# Substitutions in a minibinder against a plant NAC domain

The target is a NAC domain-containing protein from flowering plants (Mesangiospermae), and the sequence used may represent just one domain.

Target sequence: MAPVGLPPGFRFHPTDEELVNYYLKRKIHGLHIELDIIPEVDLYKCEPWDLAEKSFLPSRDPEWYFFGPRDRKYPNGFRTNRATRAGYWKSTGKDRRVMTQQHHGGGGAGGGARAIGMKKTLVYYRGRAPQGVRTDWVMHEYRLDDKDSEDTIAIQVCIITFIL

The site is mostly loop. It runs from the target's N-terminal segment through a short strand, Phe10 to Phe12, to helical Glu18, and includes loops around Leu35 and Phe56.

The starting design is a 68-residue minibinder: MERIFKLRAQNEETGEPVYFYVVRISEEEFEKVRGSRKFAYVRQGDGYVVFFENEEEARRFLRELERQ

Here is the predicted structure of the unmutated complex.
Amino acid sequence: MAPVGLPPGFRFHPTDEELVNYYLKRKIHGLHIELDIIPEVDLYKCEPWDLAEKSFLPSRDPEWYFFGPRDRKYPNGFRTNRATRAGYWKSTGKDRRVMTQQHHGGGGAGGGARAIGMKKTLVYYRGRAPQGVRTDWVMHEYRLDDKDSEDTIAIQVCIITFIL
Amino acid sequence: MERIFKLRAQNEETGEPVYFYVVRISEEEFEKVRGSRKFAYVRQGDGYVVFFENEEEARRFLRELERQ
Repeated sequence: MAPVGLPPGFRFHPTDEELVNYYLKRKIHGLHIELDIIPEVDLYKCEPWDLAEKSFLPSRDPEWYFFGPRDRKYPNGFRTNRATRAGYWKSTGKDRRVMTQQHHGGGGAGGGARAIGMKKTLVYYRGRAPQGVRTDWVMHEYRLDDKDSEDTIAIQVCIITFIL
Repeated sequence: MERIFKLRAQNEETGEPVYFYVVRISEEEFEKVRGSRKFAYVRQGDGYVVFFENEEEARRFLRELERQ
């Protein structure tokens, strides 16, 4: 599939809220997204340096976006290992909540901002844990924050970038 | 389902955010409008994606398309 271009001079740049509340939510619920801009990729079967070419966005963009599976191979549903053939992704800190403003476009002041999902930041290490060498590859994983549907949510959206 | 969706982009030179109102149309639909007026578009798969800077223009475009 050919890369998707926006009009010249513009690049795709959703907010965290839009990634979760629009793109991820629609993907999870099977709703139609008119622009085919975020491909589905199994991130644990790819090395980060191969991901740019799998994006629907230009390879020169600073960030690439993918839907991918959440690792659910363990009984408790938690991920314990995000390994690829050449290395592994390791979390760099605490998960951050992704918030929405329910009053945007018309609500009153102080109108119920609420958490709609979680964002996790990871760095890629080359080699086998724990002796891997830190690289400049960064991933942000976004998941929908829904207690009632935790067992049925198998998709996340990810941003991949290379930071020097 | 609504055929118009809002897409957030960033101006590469200024860094300022901008929103586009976006409509996907088939190749058959594209041929109906190809010569009628100038609009921004890109090819995607077997169809086209058309970009508008305001929602009213996107809705007018769809109404004209459905009339044909």

None of these binders has been made or assayed, so all structures and binding effects are computed predictions. Each candidate is built from the best design so far and compared with it.

## Around the target's Pro7

Q: What is the verdict on F20L, in the binder's second strand?

A: Beneficial, by prediction. The binder's Phe20 packs against target Pro7 and Phe10, and leucine keeps both while adding Leu6. The pose shifts too: binder Ala40 meets target Pro7, and binder Arg8 forms a salt bridge with target Glu18 but loses its backbone hydrogen bond to His13. A smaller hydrophobic side chain may let the surfaces settle together better, though the movement makes the cause uncertain. F20L is carried forward.

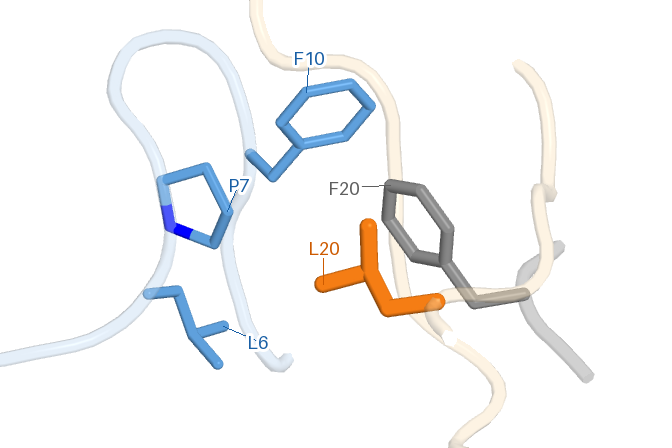
F20L beside target Leu6, Pro7 and Phe10, with the old side chain gray, the new one orange and target residues blue. Each close-up shows one of several predicted models, with close polar atoms joined by dashes; the text follows the consensus of the predictions, so the two can differ.

Q: Does A40V, in a binder loop, make a worse binder than the best design so far?

A: Yes, it is predicted to bind far worse. Valine touches target Pro7 just as alanine does, but neighbouring contacts disappear. Binder Tyr41 loses its packing on target Val4 and its backbone hydrogen bond to Gly5, and binder Phe51 also loses Gly5. The branched side chain probably crowds the target's N-terminal segment out of place. Ala40 stays.

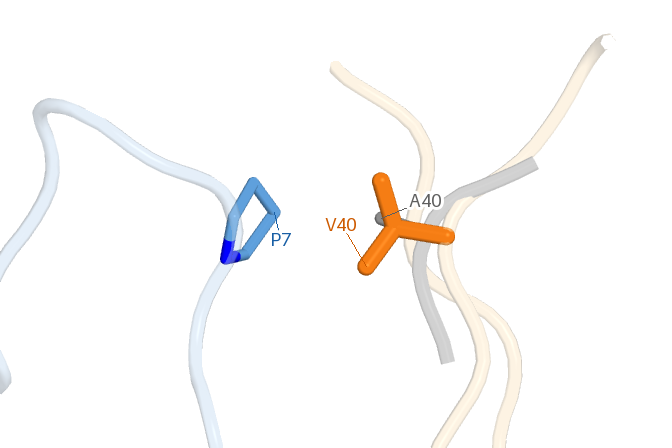
A40V beside target Pro7, with the old binder laid onto the new pose.

## Polar and hydrophobic contacts across the site

Q: How would you characterise the effect of the binder loop substitution E12Q?

A: Neutral: predicted binding is essentially unaltered. The binder's Glu12 makes a salt bridge with target Arg60, which uncharged glutamine gives up. The backbone hydrogen bond to target Gly9 survives, as does packing on Gly9, Phe10 and Arg11. The salt bridge therefore seems to contribute little, and E12Q is not kept.

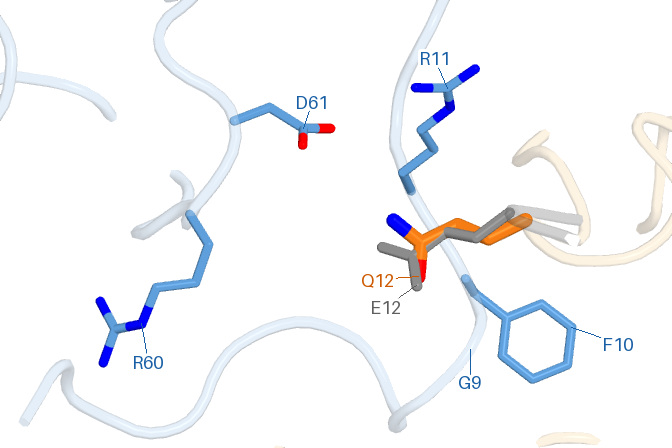
E12Q with target Gly9, Phe10, Arg11, Arg60 and Asp61.

Q: Does R24V, in the binder's second strand, weaken the interaction?

A: No, the modelled interaction is essentially unaffected. The binder's Arg24 donates a hydrogen bond to the backbone of target Glu34. Valine cannot do this and only grazes target Leu35. The bond appears dispensable, perhaps because water can replace it. Arg24 remains.

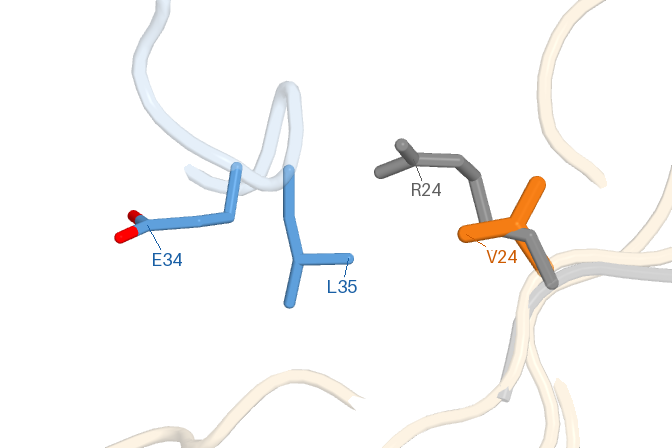
R24V with target Glu34 and Leu35.

Q: Is complex formation favoured or disfavoured by F5Y, in the binder's first strand?

A: Neither, according to the prediction. Phenylalanine and tyrosine both lie against target Glu34, and the added hydroxyl finds no hydrogen-bond partner on the target. The two rings seem to do the same job, and the binder keeps Phe5.

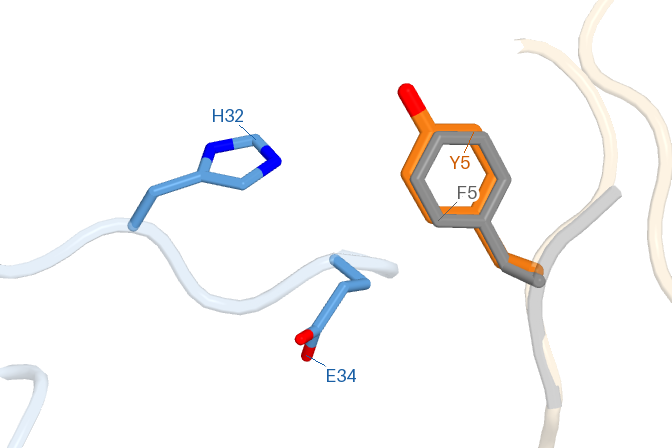
F5Y with target His32 and Glu34.

Q: Can you tell whether binding gets worse or better with F51M, in the binder's fourth strand?

A: Worse, the prediction suggests. The binder's Phe51 covers target Gly5, Leu6 and Pro7. Methionine keeps Leu6 and Pro7 and reaches Leu35, but loses Gly5. A flat, rigid ring probably supports this stretch better than a flexible chain, even a hydrophobic one. Phe51 is retained.

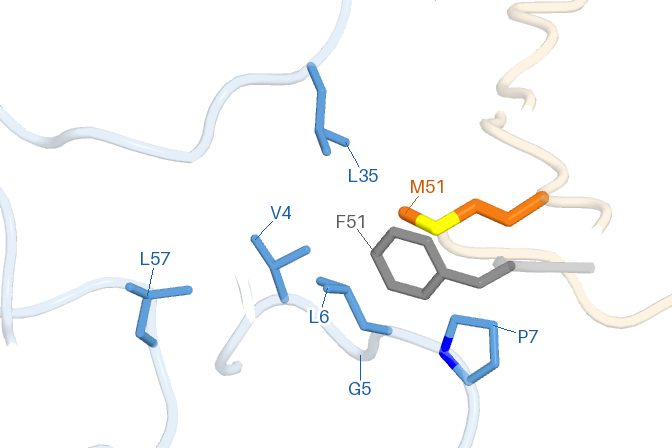
F51M with target Val4, Gly5, Leu6, Pro7, Leu35 and Leu57.

## Along the target's short strand

Q: What is the verdict on R8P, in the binder's first strand?

A: Beneficial, in the model. The binder's Arg8 packs on target Glu18 and forms a salt bridge with it. Proline gives up that bridge but packs on target Phe12, Pro14 and Glu18, and restores the backbone hydrogen bond to His13. Having no amide hydrogen, it must make this bond through its carbonyl. Binder Tyr19 also gains a hydrogen bond to target Glu18, while binder Glu12 loses target Arg60 and now lies near the like-charged Asp61.

Proline often disrupts strands, but here its compact ring may fit the surface and hold the backbone in a useful shape. R8P is carried forward.

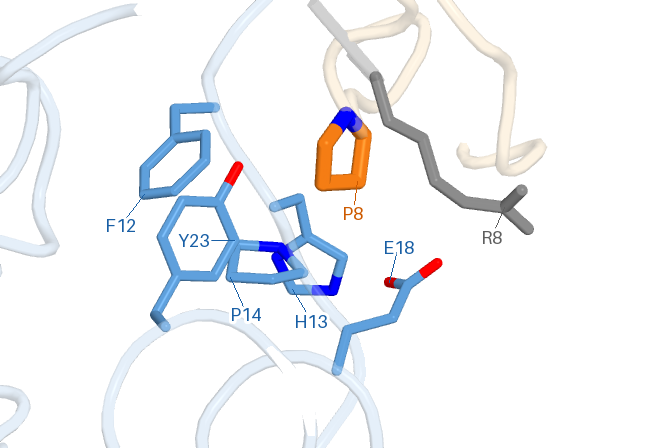
R8P with target Phe12, His13, Pro14, Glu18 and Tyr23.

Q: Does the loop substitution E12L make a worse binder than the best design so far?

A: No, it is expected to bind about the same. Leucine removes the negative charge near target Asp61 and keeps the hydrogen bond to Gly9 and the packing on Gly9, Phe10 and Arg11. Elsewhere, binder Val42 loses target Phe56, and binder Gln44 loses a hydrogen bond to the backbone of target Glu34. As with glutamine, the side chain at position 12 seems to matter little. This candidate is not adopted.

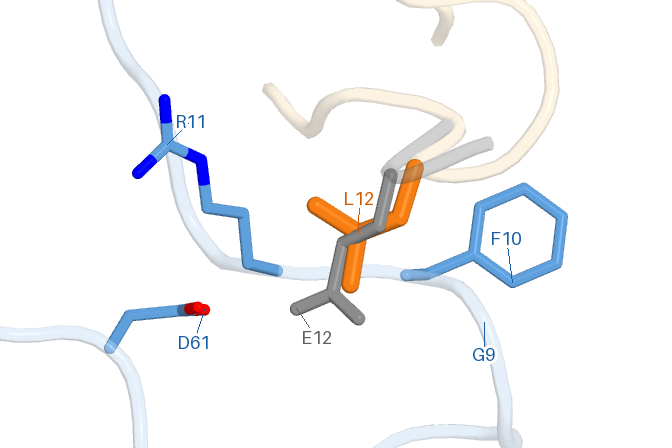
E12L with target Gly9, Phe10, Arg11 and Asp61.

## Across the binder's loops and strands

Q: How would you characterise the combined effect of E12L, R37M, V42L and G45K?

A: Favourable: predicted binding improves. The binder's Leu12 again removes the charge near target Asp61. Its loop positions 37 and 45 previously had no stable contact, whereas Met37 now brushes target Ala2 and Lys45 brushes target Asp36. In the third strand, Val42's packing on target Gly5 and Phe56 gives way to light contacts from Leu42 with Gly5, Phe56, Leu57 and Pro58.

E12L alone is neutral, so the gain probably involves the other substitutions. None of them is isolated, and such faint contacts do not clearly explain the result. All four are carried forward.

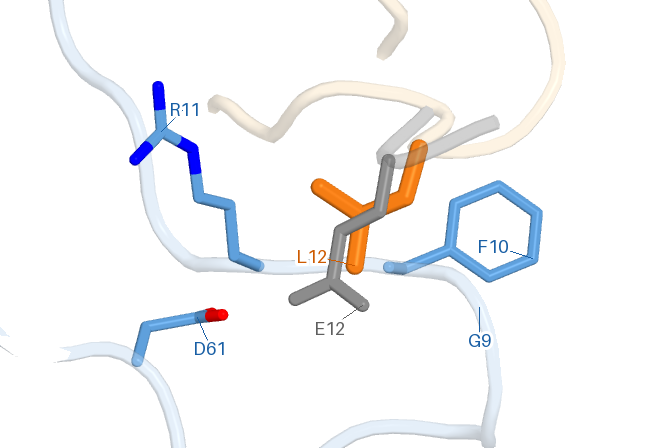
E12L with target Gly9, Phe10, Arg11 and Asp61.

Q: Do F5M, Q10E, L42Q and F51K, made together in the binder's strands, weaken the interaction?

A: Yes, the predicted interaction is much weaker. The binder's Met5 keeps target Glu34 but loses Leu35. Its Glu10 replaces glutamine's side-chain hydrogen bond to target Arg11 with a salt bridge. Gln42 trades leucine's light contacts for packing on target Val4 and hydrogen bonds to the backbone of Pro3 and Gly5. Lys51 bonds to the backbone of target Gly5 but gives up the ring's packing on Gly5, Leu6, Pro7 and Leu35. Binder Ala40 and Tyr41 also lose packing on the target's N-terminal segment.

The new polar bonds apparently cannot make up for the lost hydrophobic contact. F51K is a plausible contributor, given F51M, but no single substitution can be blamed. None is kept.

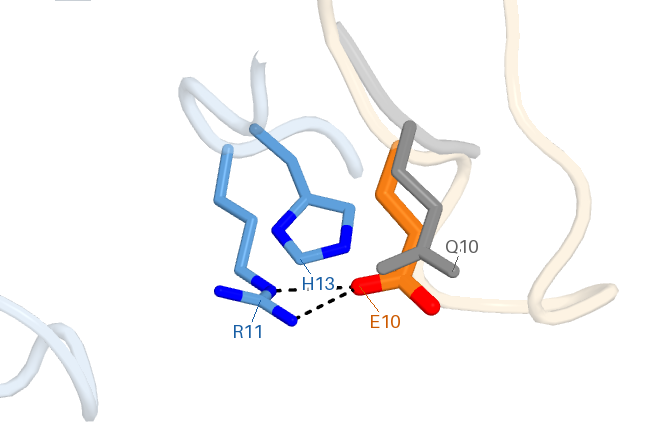
Q10E with target Arg11 and His13.

## The binder's N-terminal end and the Glu34 loop

Q: Is complex formation favoured or disfavoured by E2Y, in the binder's N-terminal loop?

A: Neither; modelled formation is about the same. The binder's Glu2 lies near target Glu34, a potentially repulsive pairing. Tyrosine removes the charge but makes no lasting contact. Any repulsion is probably weak, and Glu2 stays.

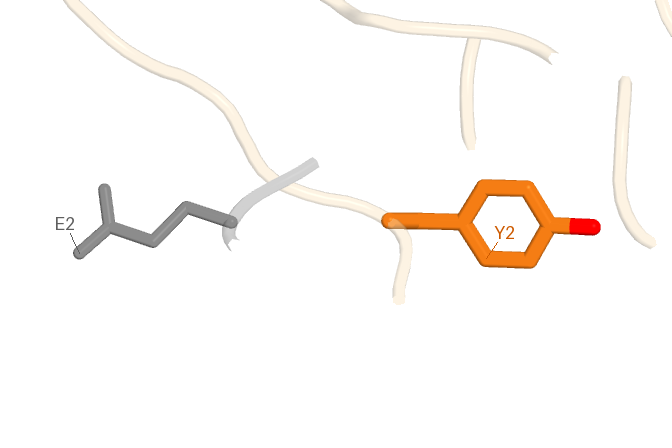
E2Y with the old binder laid onto the new pose and no target residue near enough to draw.

Q: Can you tell whether binding gets worse or better with K6R, in the binder's first strand?

A: Most likely neither, by prediction. Lysine and arginine carry the same charge, and neither makes a consistent contact with the target. Side chains alternate faces along a strand, so position 6 probably points away while binder Phe5 and Leu7 face the site. Lys6 is retained.

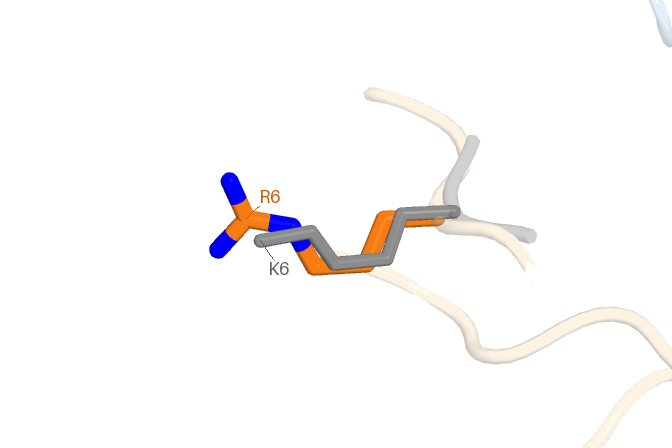
K6R, with no target residue near enough to draw.

Q: What is the verdict on F5L, in the same strand?

A: Neutral, as computed. Leucine keeps phenylalanine's packing on target Glu34 and Leu35. Contacts around that target leucine are redistributed, with binder Val22 gaining it while Leu7, Gln44 and Phe51 lose it. Together with F5Y, this suggests that position 5 accepts several bulky side chains and needs no ring. Phe5 stays.

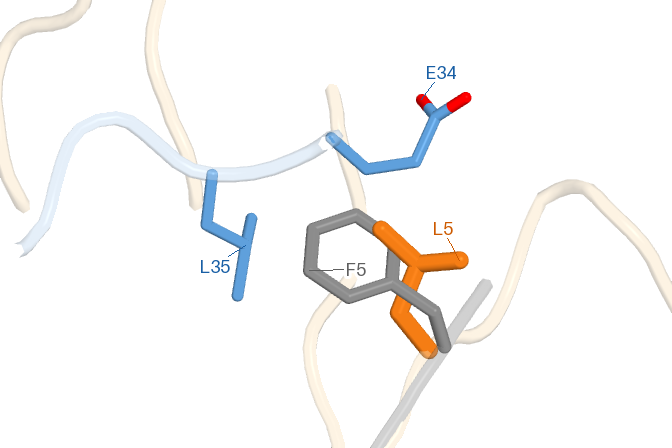
F5L with target Glu34 and Leu35.

Q: Does R24H, in the second strand, make a worse binder than the best design so far?

A: No, predicted binding is about the same. The shorter histidine loses arginine's hydrogen bond to the backbone of target Glu34 and makes no regular contact of its own. This agrees with R24V that the bond adds little. R24H is not adopted.

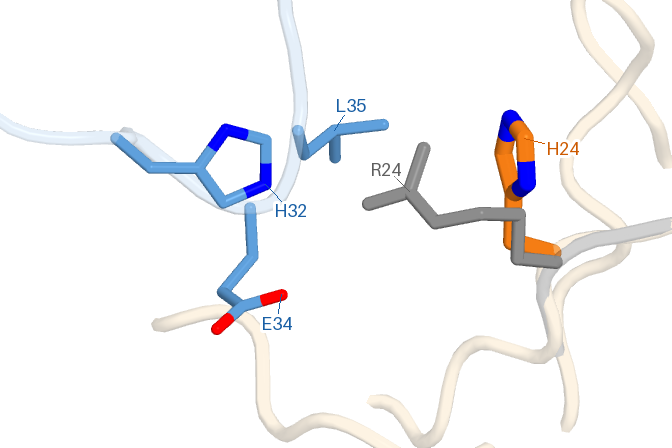
R24H with target His32, Glu34 and Leu35.

## The target's N-terminal segment and Phe10

Q: How would you characterise the effect of Y41H, in the binder's third strand?

A: Neutral: expected binding barely changes. The binder's Tyr41 packs on target Ala2, Pro3 and Val4, and its backbone hydrogen-bonds to Pro3 and Gly5. Histidine packs only on Ala2, but preserves both backbone bonds and adds a side-chain bond to the backbone of Pro3. The backbone pairing may matter more than the choice of ring. Tyr41 remains.

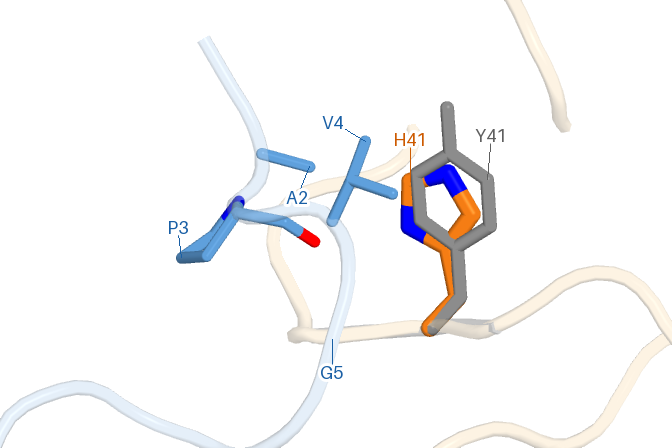
Y41H with target Ala2, Pro3, Val4 and Gly5.

Q: Does E53I, in a binder loop, weaken the interaction?

A: No, the computed interaction is essentially unaffected. Glutamate and isoleucine both rest against target Phe10. Glutamate's methylene groups may already supply what packing is available, leaving little for a more hydrophobic residue to add. Glu53 is kept.

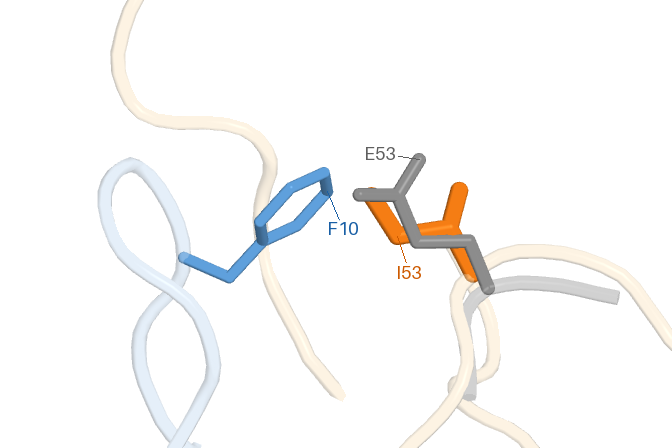
E53I beside target Phe10.

## What this target wants from a binder

The best design overall carries R8P, E12L, F20L, R37M, V42L and G45K. It is predicted to bind far better than the starting design, with a confidently modelled interface.

Final sequence: MERIFKLPAQNLETGEPVYLYVVRISEEEFEKVRGSMKFAYLRQKDGYVVFFENEEEARRFLRELERQ

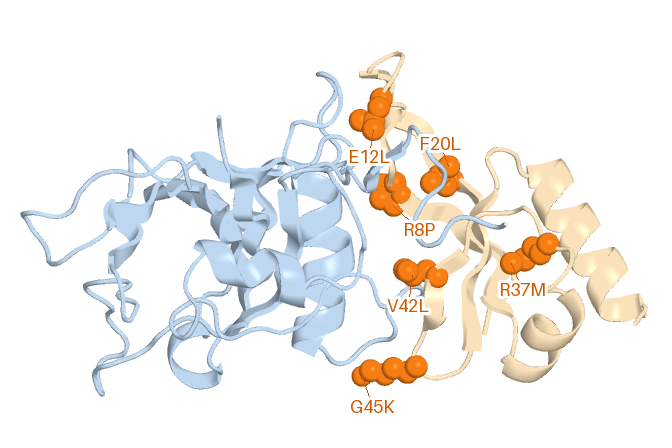
The final complex, with the target pale blue, the binder pale orange and side chains that differ from the start as orange spheres.

The predictions favour a binder that pairs with the target's backbone in two places. Binder residues 8, 10 and 12 bond to target His13, Arg11 and Gly9, while residue 41 bonds to target Pro3 and Gly5. Between these, binder Leu7, Leu20 and Phe51 cover hydrophobic surface formed by target Leu6, Pro7, Phe10, Phe12 and Leu35.

The preferred binder side chains are proline at 8, leucine at 20, a small alanine at 40 and an aromatic ring at 51. Met37, Leu42 and Lys45 are supported only as a group, alongside Leu12. Positions 2, 5, 6, 12, 24, 41 and 53 tolerate the single substitutions tried.

The predictions argue against added bulk at 40, loss of the ring at 51, and trading several hydrophobic contacts for polar ones. On this target, close packing and backbone pairing appear to count for more than salt bridges.